# Nanobody design against the MmcQ/YjbR family DNA-binding protein of Coprobacillus cateniformis

Target sequence: MKTRQEIITYCLTYQNVYEDYPFSDTNWTCMRHHENHKIFAWIFERNGSIWVNVKGTKGWLDFFREKYKSVVPGYHLSKEHWNSIILDGTVDPKDIEIMIQESYDITLVKRKRK

Starting nanobody: QVKLEESGGGSVQTGGSLRLTCAASGRTSSIYLTGWFRQAPGKEREFVSGIQLSSGDKGYADSVKGRFTISRDNAKNTVDLQMNSLKPEDTAIYYCAAKAYDYSSGYRSYKDYWGQGTQVTVSS

Backbone model:
């Protein structure tokens, strides 16, 4: 997985999701849940590569940052809750899918006060 | 559900070693990541080491690289953290954590599970 369209196509395999462009700058693709309209992936070009921002569980984000040089703290997002995946061919596609799946699951959950 | 139990904590002098064990029970086949976190007094909990159970791939925080080794035993459903060359700054409560798939909603989702923690104290 290296291209914007490959990531969009993969994200569209999830249930009840849609592609959106929230800015006039169409470089910023986001993938949303129909149910709550929350974003589970940002897809954009930066520095000659496609980047994917994914939400992760606090603390576990560090596992993938340590495994891959191309997984870094979320660009323009909370570093505590988001990673950026740089699609430069060095990140295993199975791990890209795991990180996207986790982001999809986390962002679907309805938040309750506890 | 998944339950995690830590063991092997204790007190050692600087330069000493300890081996922590995390035993998983319940729906252990749903676990895909297991790891160790630690929390020192007055600090936020931090990542120490993790292992991806499907691939065996391991990650370490920079502060423990070369000193700590994570390993797994799938038959026993255990994940160990061998801690060598211990320093006073390694003093913390060490928590086992796991991420597991959860199918209870009719869809695959993820849940985090945490052990109760085990104290590691490294004296100078």
């Amino acid at each position: 997985m290296k291209t914007r369209q490959e990531i969009i196509t993969y994200c569209l395999t999830y249930q009840n999701v849609y592609e959106d462009y929230p800015f006039s700058d169409t470089n910023w693709t986001c993938m949303r849940h129909h149910e709550n309209h929350k974003i589970f992936a940002w897809i954009f070009e930066r520095n000659g590569s496609i980047w994917v921002n994914v939400k992760g569980t606090k603390g576990w984000l560090d596992f993938f940052r340590e495994k891959y040089k191309s997984v870094v703290p979320g660009y323009h997002l909370s570093k505590e809750h988001w990673n950026s995946i740089i699609l430069d061919g060095t990140v295993d596609p199975k791990d890209i899918e795991i990180m996207i799946q986790e982001s999809y699951d986390i962002t679907l959950v309805k938040r309750k006060r506890k | 559900q998944v339950k995690l139990e830590e063991s092997g904590g204790g007190s050692v002098q600087t330069g000493g070693s300890l081996r922590l064990t995390c035993a998983a029970s319940g729906r252990t086949s749903s676990i895909y990541l297991t790891g160790w976190f630690r929390q020192a007094p007055g600090k936020e909990r931090e990542f120490v080491s993790g292992i991806q159970l499907s691939s065996g791939d391991k990650g370490y925080a920079d502060s423990v690289k070369g000193r700590f080794t994570i390993s797994r035993d799938n038959a026993k459903n255990t994940v160990d953290l061998q801690m060598n060359s211990l320093k006073p700054e390694d003093t913390a409560i060490y928590y086992c954590a796991a991420k597991a798939y959860d199918y209870s909603s009719g869809y695959r989702s993820y849940k985090d599970y945490w052990g109760q923690g085990t104290q590691v104290t490294v004296s100078s």

The site is mostly helical. One part presents the target's aromatic Trp60, Phe63 and Phe64 near Lys67, and another presents Ile98 among the polar Asp95, Gln101, Glu102 and Asp105, with Gln15 on a loop. All structures and binding outcomes here are computed, and none has been measured. Numbering runs sequentially along each chain and follows no antibody scheme. Replacements are always in the binder, and each mutant is compared with the parent sequence, the best design up to that point.

Mutant 1. Y110K replaces a CDR3 tyrosine that rests against the target's Gln101 and Glu102. The predicted verdict is an impaired binder. The lysine cannot be placed with confidence, so contacts offer no explanation, though a flexible, charged chain may be a poor substitute for the ring's packing surface.

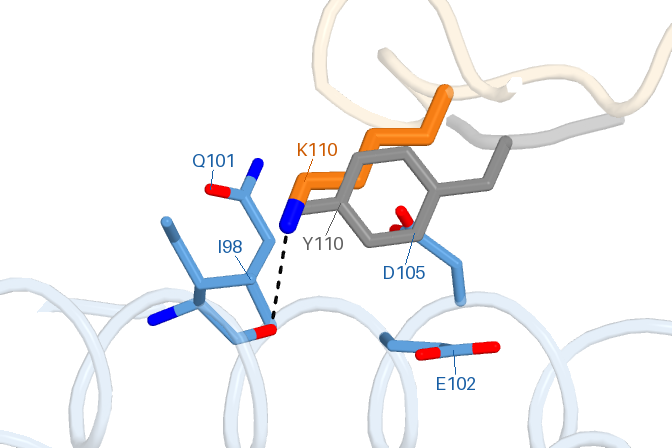
Y110K near target Ile98, Gln101, Glu102 and Asp105, with the old side chain gray, the new one orange and target residues blue. Dashes in these pictures mark polar contacts in a single prediction; the text follows the consensus of the predictions, so the two can differ.

Mutant 2. Y110L exchanges the same tyrosine, on target Gln101 and Glu102, for leucine. Here the replacement raises predicted binding, and the mutant becomes the parent sequence. Leucine keeps both contacts and adds a backbone hydrogen bond to target Asp105. The binder's Tyr32 and Tyr101 also gain contacts with Asp95 and Ile98, respectively, although its Lys99 loses a hydrogen bond to Thr57. A smaller nonpolar side chain may let the loop settle closer to the helix.

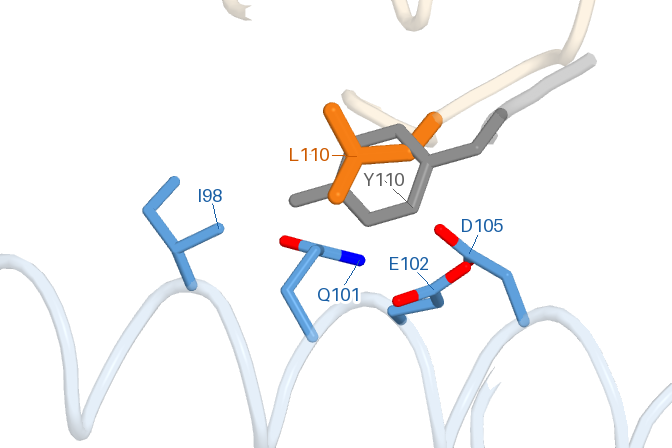
Y110L beside target Ile98, Gln101, Glu102 and Asp105.

Mutant 3. G50I, K99W and R108Y are made together. In the binder, Gly50 grazes target Phe63, Lys99 lies on Trp60 and pairs with Glu102, and the Arg108 backbone hydrogen-bonds to Gln101. After these replacements, the binder shows a large loss in predicted affinity. None of the new residues has a reliable modelled position. Crowding is plausible, but no single replacement can be blamed.

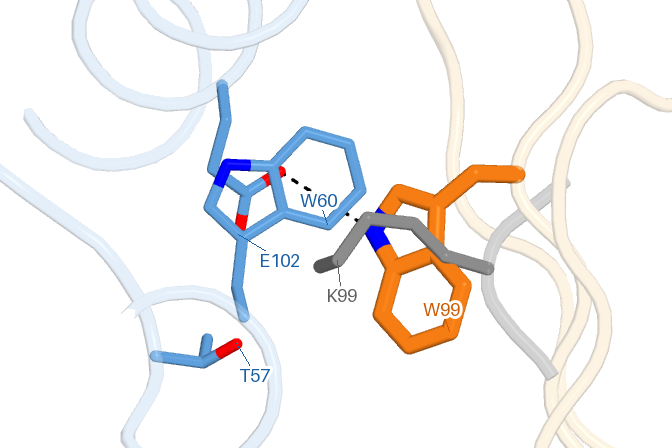
K99W with target Thr57, Trp60 and Glu102.

Mutant 4. L33I alters a CDR1 leucine that sits on the target's Trp60, Phe63 and Phe64. Next to the parent sequence, this mutant is predicted to bind about equally well, and it is not kept. Isoleucine misses Phe64, while binder Asp112 gains a hydrogen bond to Trp60. The aromatic patch seems to accept either isomer.

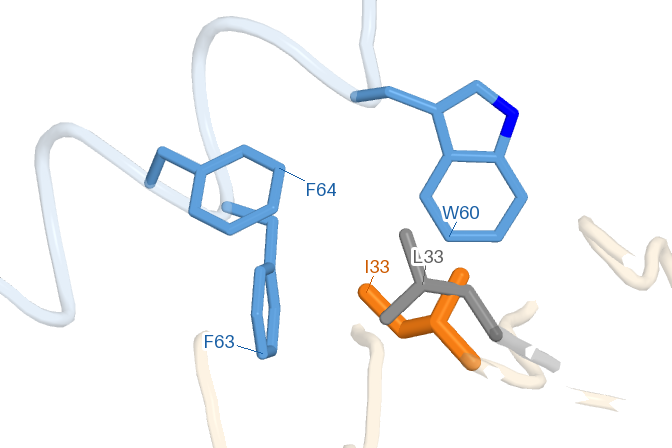
L33I against target Trp60, Phe63 and Phe64.

Mutant 5. K99L removes the CDR3 lysine that touches target Trp60 and forms a salt bridge with Glu102. Modelling suggests that the binder gains affinity, and this becomes the parent sequence. Leucine touches only Trp60. Elsewhere in the binder, Asp112 hydrogen-bonds to Trp60 and Tyr32 reaches Lys94, while Gln52 lets go of Phe63 and Asp95. A nonpolar neighbor for the indole ring is probably worth more than a salt bridge that requires partly burying a charge.

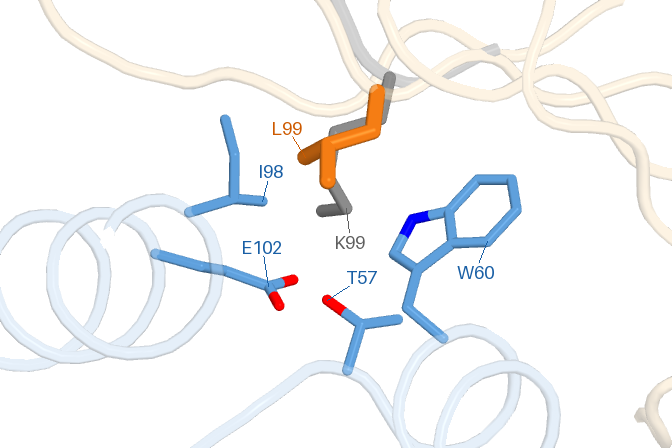
K99L among target Thr57, Trp60, Ile98 and Glu102.

Mutant 6. Y107R replaces a CDR3 tyrosine that only brushes target Gln15. The computed verdict is an equivalent binder, so the parent sequence stands. Arginine forms a salt bridge with target Asp105, but water may compete for such a pair and leave little net benefit.

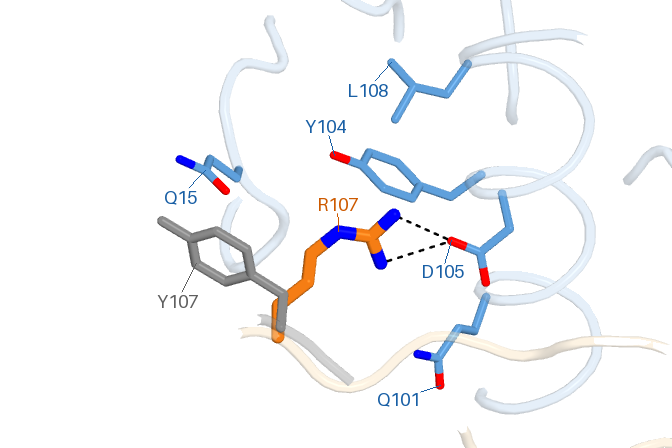
Y107R near target Gln15, Gln101, Tyr104 and Asp105.

Mutant 7. Y32R changes the CDR1 tyrosine that lies against the target's Lys94 and Ile98 and hydrogen-bonds to Asp95. Here the replacement lowers predicted binding. Arginine finds no lasting partner, and binder Tyr101 loses Ile98, although binder Gln52 regains its bond to Asp95. Tyrosine likely suits this spot by offering both a flat nonpolar face and a hydroxyl.

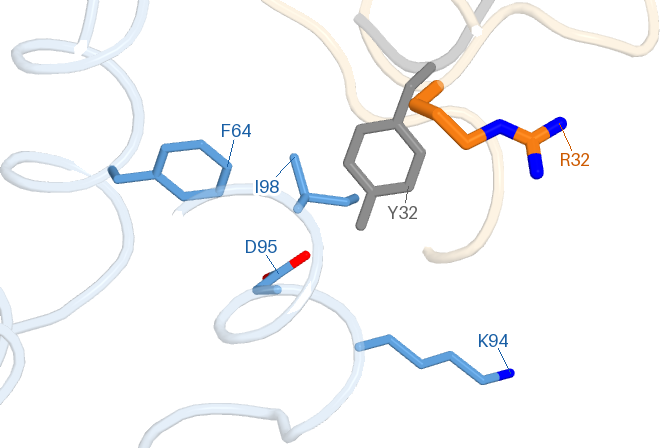
Y32R with target Phe64, Lys94, Asp95 and Ile98.

Mutant 8. L110N puts an amide in place of the leucine, which now contacts target Ile98, Gln101 and Glu102 and bonds to Asp105 through its backbone. After L110N, the binder is expected to lose much affinity relative to the parent sequence. Asparagine retains the backbone bond but touches only Asp105, and the binder's Tyr32 and Tyr101 lose contacts too. The two side chains are similar in size, so nonpolar character appears to be what holds this region together.

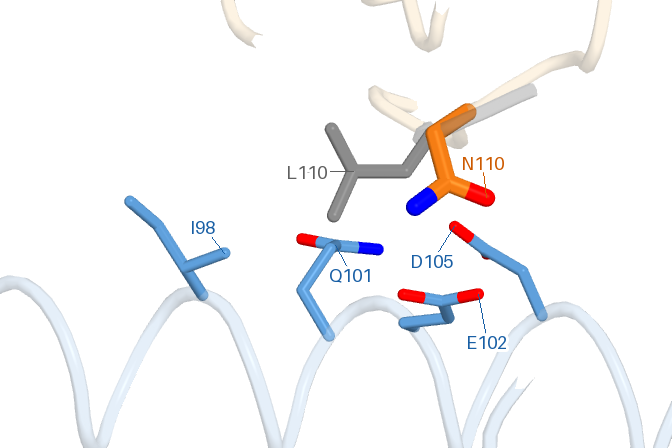
L110N beside target Ile98, Gln101, Glu102 and Asp105.

Mutant 9. Y107T shortens the tyrosine that skims target Gln15. Next to the parent sequence, the mutant binds about as well in the prediction and is not carried forward. Threonine makes the same faint contact, which suggests that the ring contributes little.

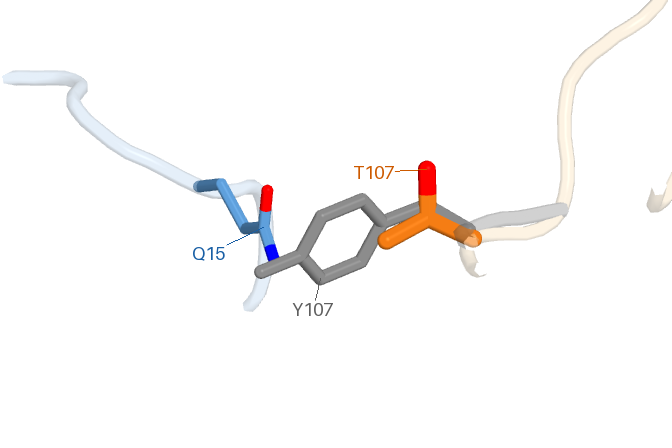
Y107T near target Gln15.

Mutant 10. A98F enlarges a CDR3 alanine in marginal contact with target Trp60. Modelling suggests that the binder loses affinity. Phenylalanine makes no more contact with Trp60 than alanine does, so the contacts leave the loss unexplained. The bulk might disturb the base of the loop.

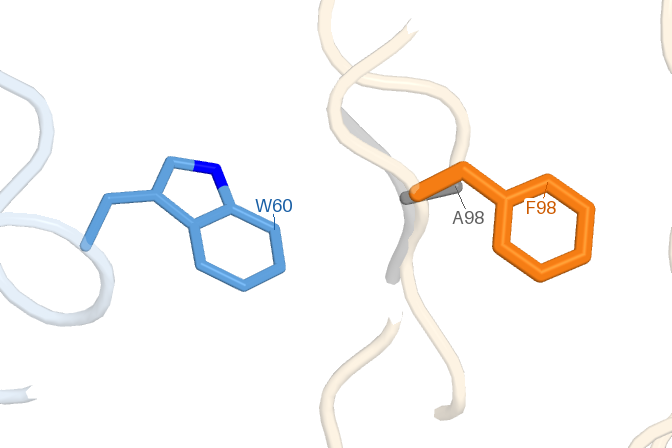
A98F near target Trp60.

Mutant 11. Y32K, Y101H and L110V change three binder residues that all touch target Ile98. Tyr32 also meets Lys94 and Asp95, Tyr101 hydrogen-bonds to Lys94, and Leu110 reaches Gln101, Glu102 and Asp105. The predicted verdict is a severely impaired binder. Lysine keeps only Ile98, histidine merely grazes Gln101, and valine retains Gln101 and Glu102 but loses Ile98 and the backbone bond. Thinner coverage of Ile98 and lost hydrogen bonds are likely causes, though the replacements cannot be judged separately.

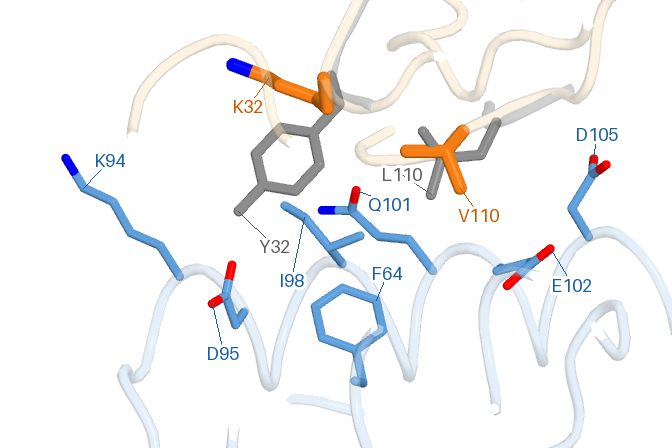
L110V and Y32K with target Lys94, Asp95, Ile98, Gln101, Glu102 and Asp105.

Mutant 12. D57E lengthens the CDR2 aspartate that touches target Lys67 and forms a salt bridge with it. Here the replacement reduces computed binding. Glutamate still touches Lys67, but the salt bridge is gone. The longer acid may take up room without placing its charge usefully.

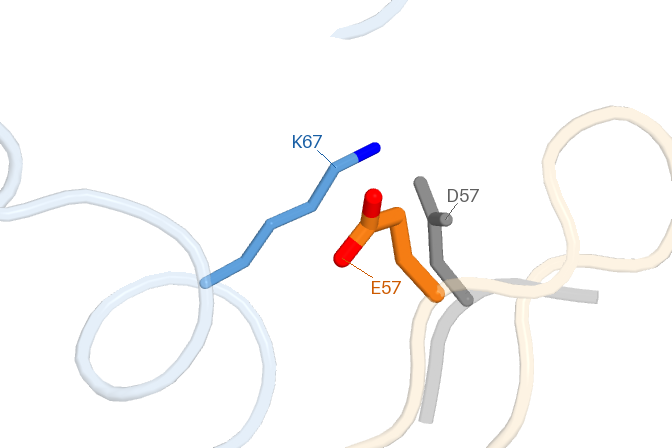
D57E beside target Lys67.

Mutant 13. L33I, D57G and K58T are combined. The binder's Leu33 rests on the target's three aromatic residues, Asp57 pairs with Lys67, and Lys58 lightly touches Phe63. After these replacements, the binder shows a predicted gain in affinity and becomes the parent sequence. Isoleucine contacts all three rings, while glycine and threonine just skim Phe63 and Lys67. Binder Phe47 reaches Glu66, and binder Arg108 gains hydrogen bonds to Tyr10 and Gln101. L33I alone is neutral in an earlier parent sequence, so the smaller, uncharged CDR2 residues may be what helps, but neither is tested alone. The Lys67 salt bridge appears dispensable in this combination.

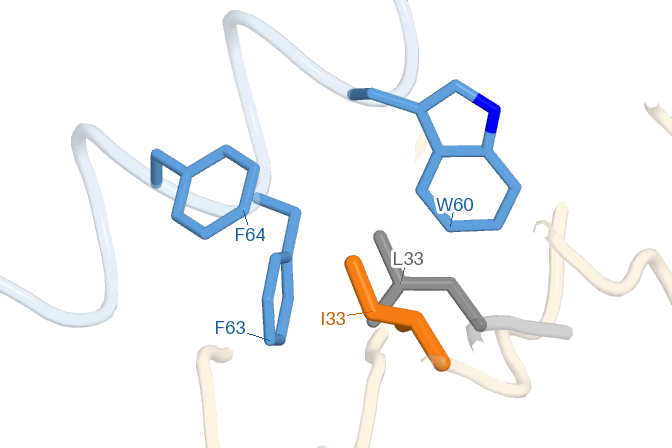
L33I against target Trp60, Phe63 and Phe64.

Mutant 14. L99I swaps the leucine on target Trp60 for its isomer. Next to the parent sequence, this mutant is predicted to bind worse. Isoleucine still touches Trp60, so no lost contact accounts for the result. Branching nearer the backbone may fit less comfortably here.

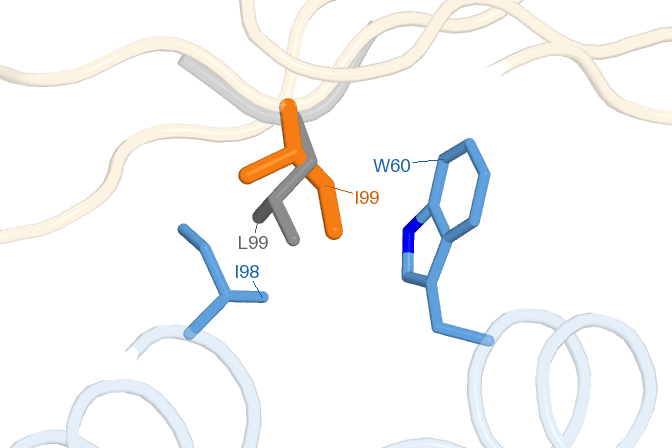
L99I with target Trp60 and Ile98.

Mutant 15. I33M, S104E and S109H are introduced together. The binder's Ile33 covers the aromatic patch, Ser104 has no stable target contact, and Ser109 brushes Gln101 and Asp105. Modelling suggests that the binder loses a great deal of affinity. Methionine keeps all three rings, glutamate finds no partner, and histidine rests on Asp105 and hydrogen-bonds to it. Binder Arg108 loses its bond to Tyr10, and binder Glu44 comes near the like-charged target Glu80. These shifts do not clearly explain so large a drop or single out one replacement.

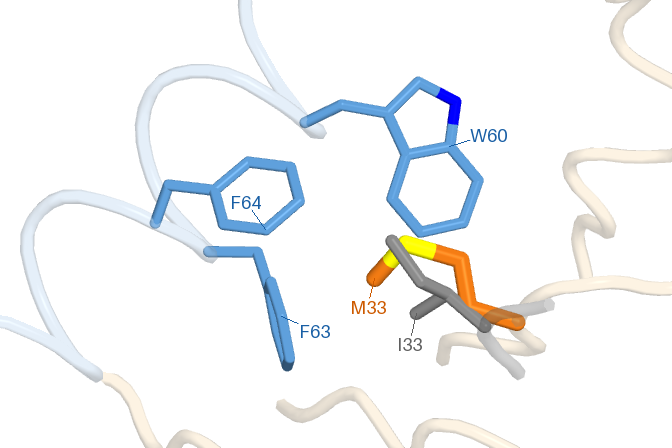
I33M against target Trp60, Phe63 and Phe64.

Mutant 16. I51V, L110I and K111Y come as a set. The binder's Ile51 grazes target Phe63, Leu110 contacts Ile98, Gln101, Glu102 and Asp105, and Lys111 has no consistent partner. The computed verdict is a greatly impaired binder. The only contact lost is between position 110 and Glu102. Leucine's shape may matter, but the other replacements could also alter the binder's own conformation.

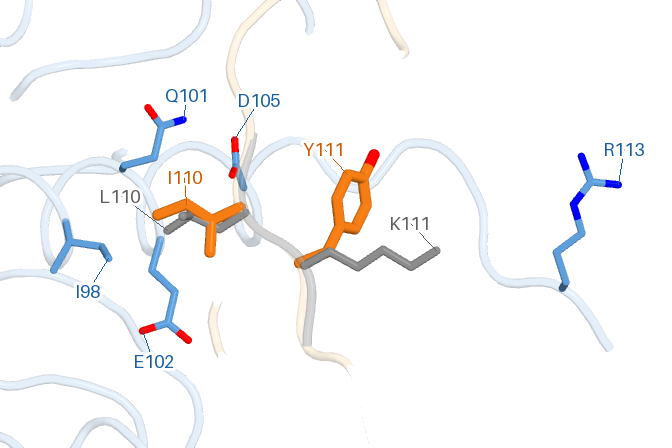
L110I and K111Y near target Ile98, Gln101, Glu102, Asp105 and Arg113.

Mutant 17. Y107R is made in the current parent sequence, where the tyrosine lies against target Gln15. Here the replacement keeps predicted binding steady and is not adopted. Arginine hydrogen-bonds to Gln15 while binder Arg108 loses its bond to Tyr10, possibly an even trade.

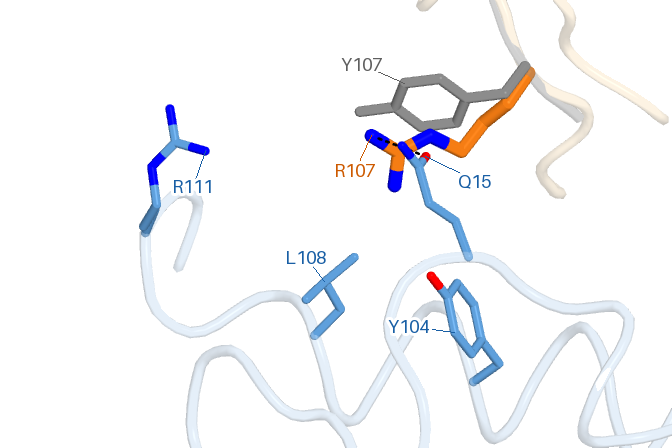
Y107R near target Gln15, Tyr104, Leu108 and Arg111.

The best design is mutant 13, which carries L33I, D57G, K58T, K99L and Y110L. It is predicted to bind far better than the starting nanobody, and its interface is modelled with confidence.

Final sequence: QVKLEESGGGSVQTGGSLRLTCAASGRTSSIYITGWFRQAPGKEREFVSGIQLSSGGTGYADSVKGRFTISRDNAKNTVDLQMNSLKPEDTAIYYCAALAYDYSSGYRSLKDYWGQGTQVTVSS

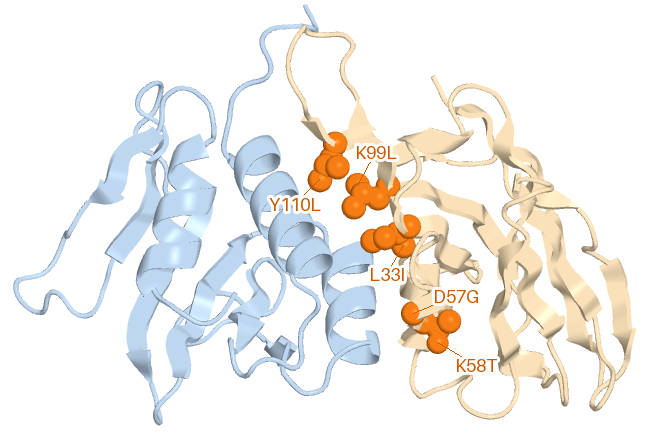
The final complex, with the target pale blue, the binder pale orange and side chains that differ from the start as orange spheres.

The predictions favor nonpolar cover for two regions of this target. On the aromatic patch of Trp60, Phe63 and Phe64, they favor leucine or isoleucine at binder position 33 and leucine at 99, flanked by the framework's Phe37 and Phe47. Around target Ile98, they favor leucine at binder position 110, which also supplies a backbone bond to Asp105, and tyrosine at 32, which bonds to Asp95. Binder Tyr101 adds further cover, and Arg108 bonds to Tyr10 and Gln101, though neither is varied alone. Glycine at binder position 57 and threonine at 58 are supported only in combination, while 107 tolerates tyrosine, threonine or arginine.

The predictions disfavor lysine or asparagine at binder position 110, arginine at 32, phenylalanine at 98, glutamate at 57 and even isoleucine at 99. Overall, they reward well-shaped nonpolar packing more than additional salt bridges.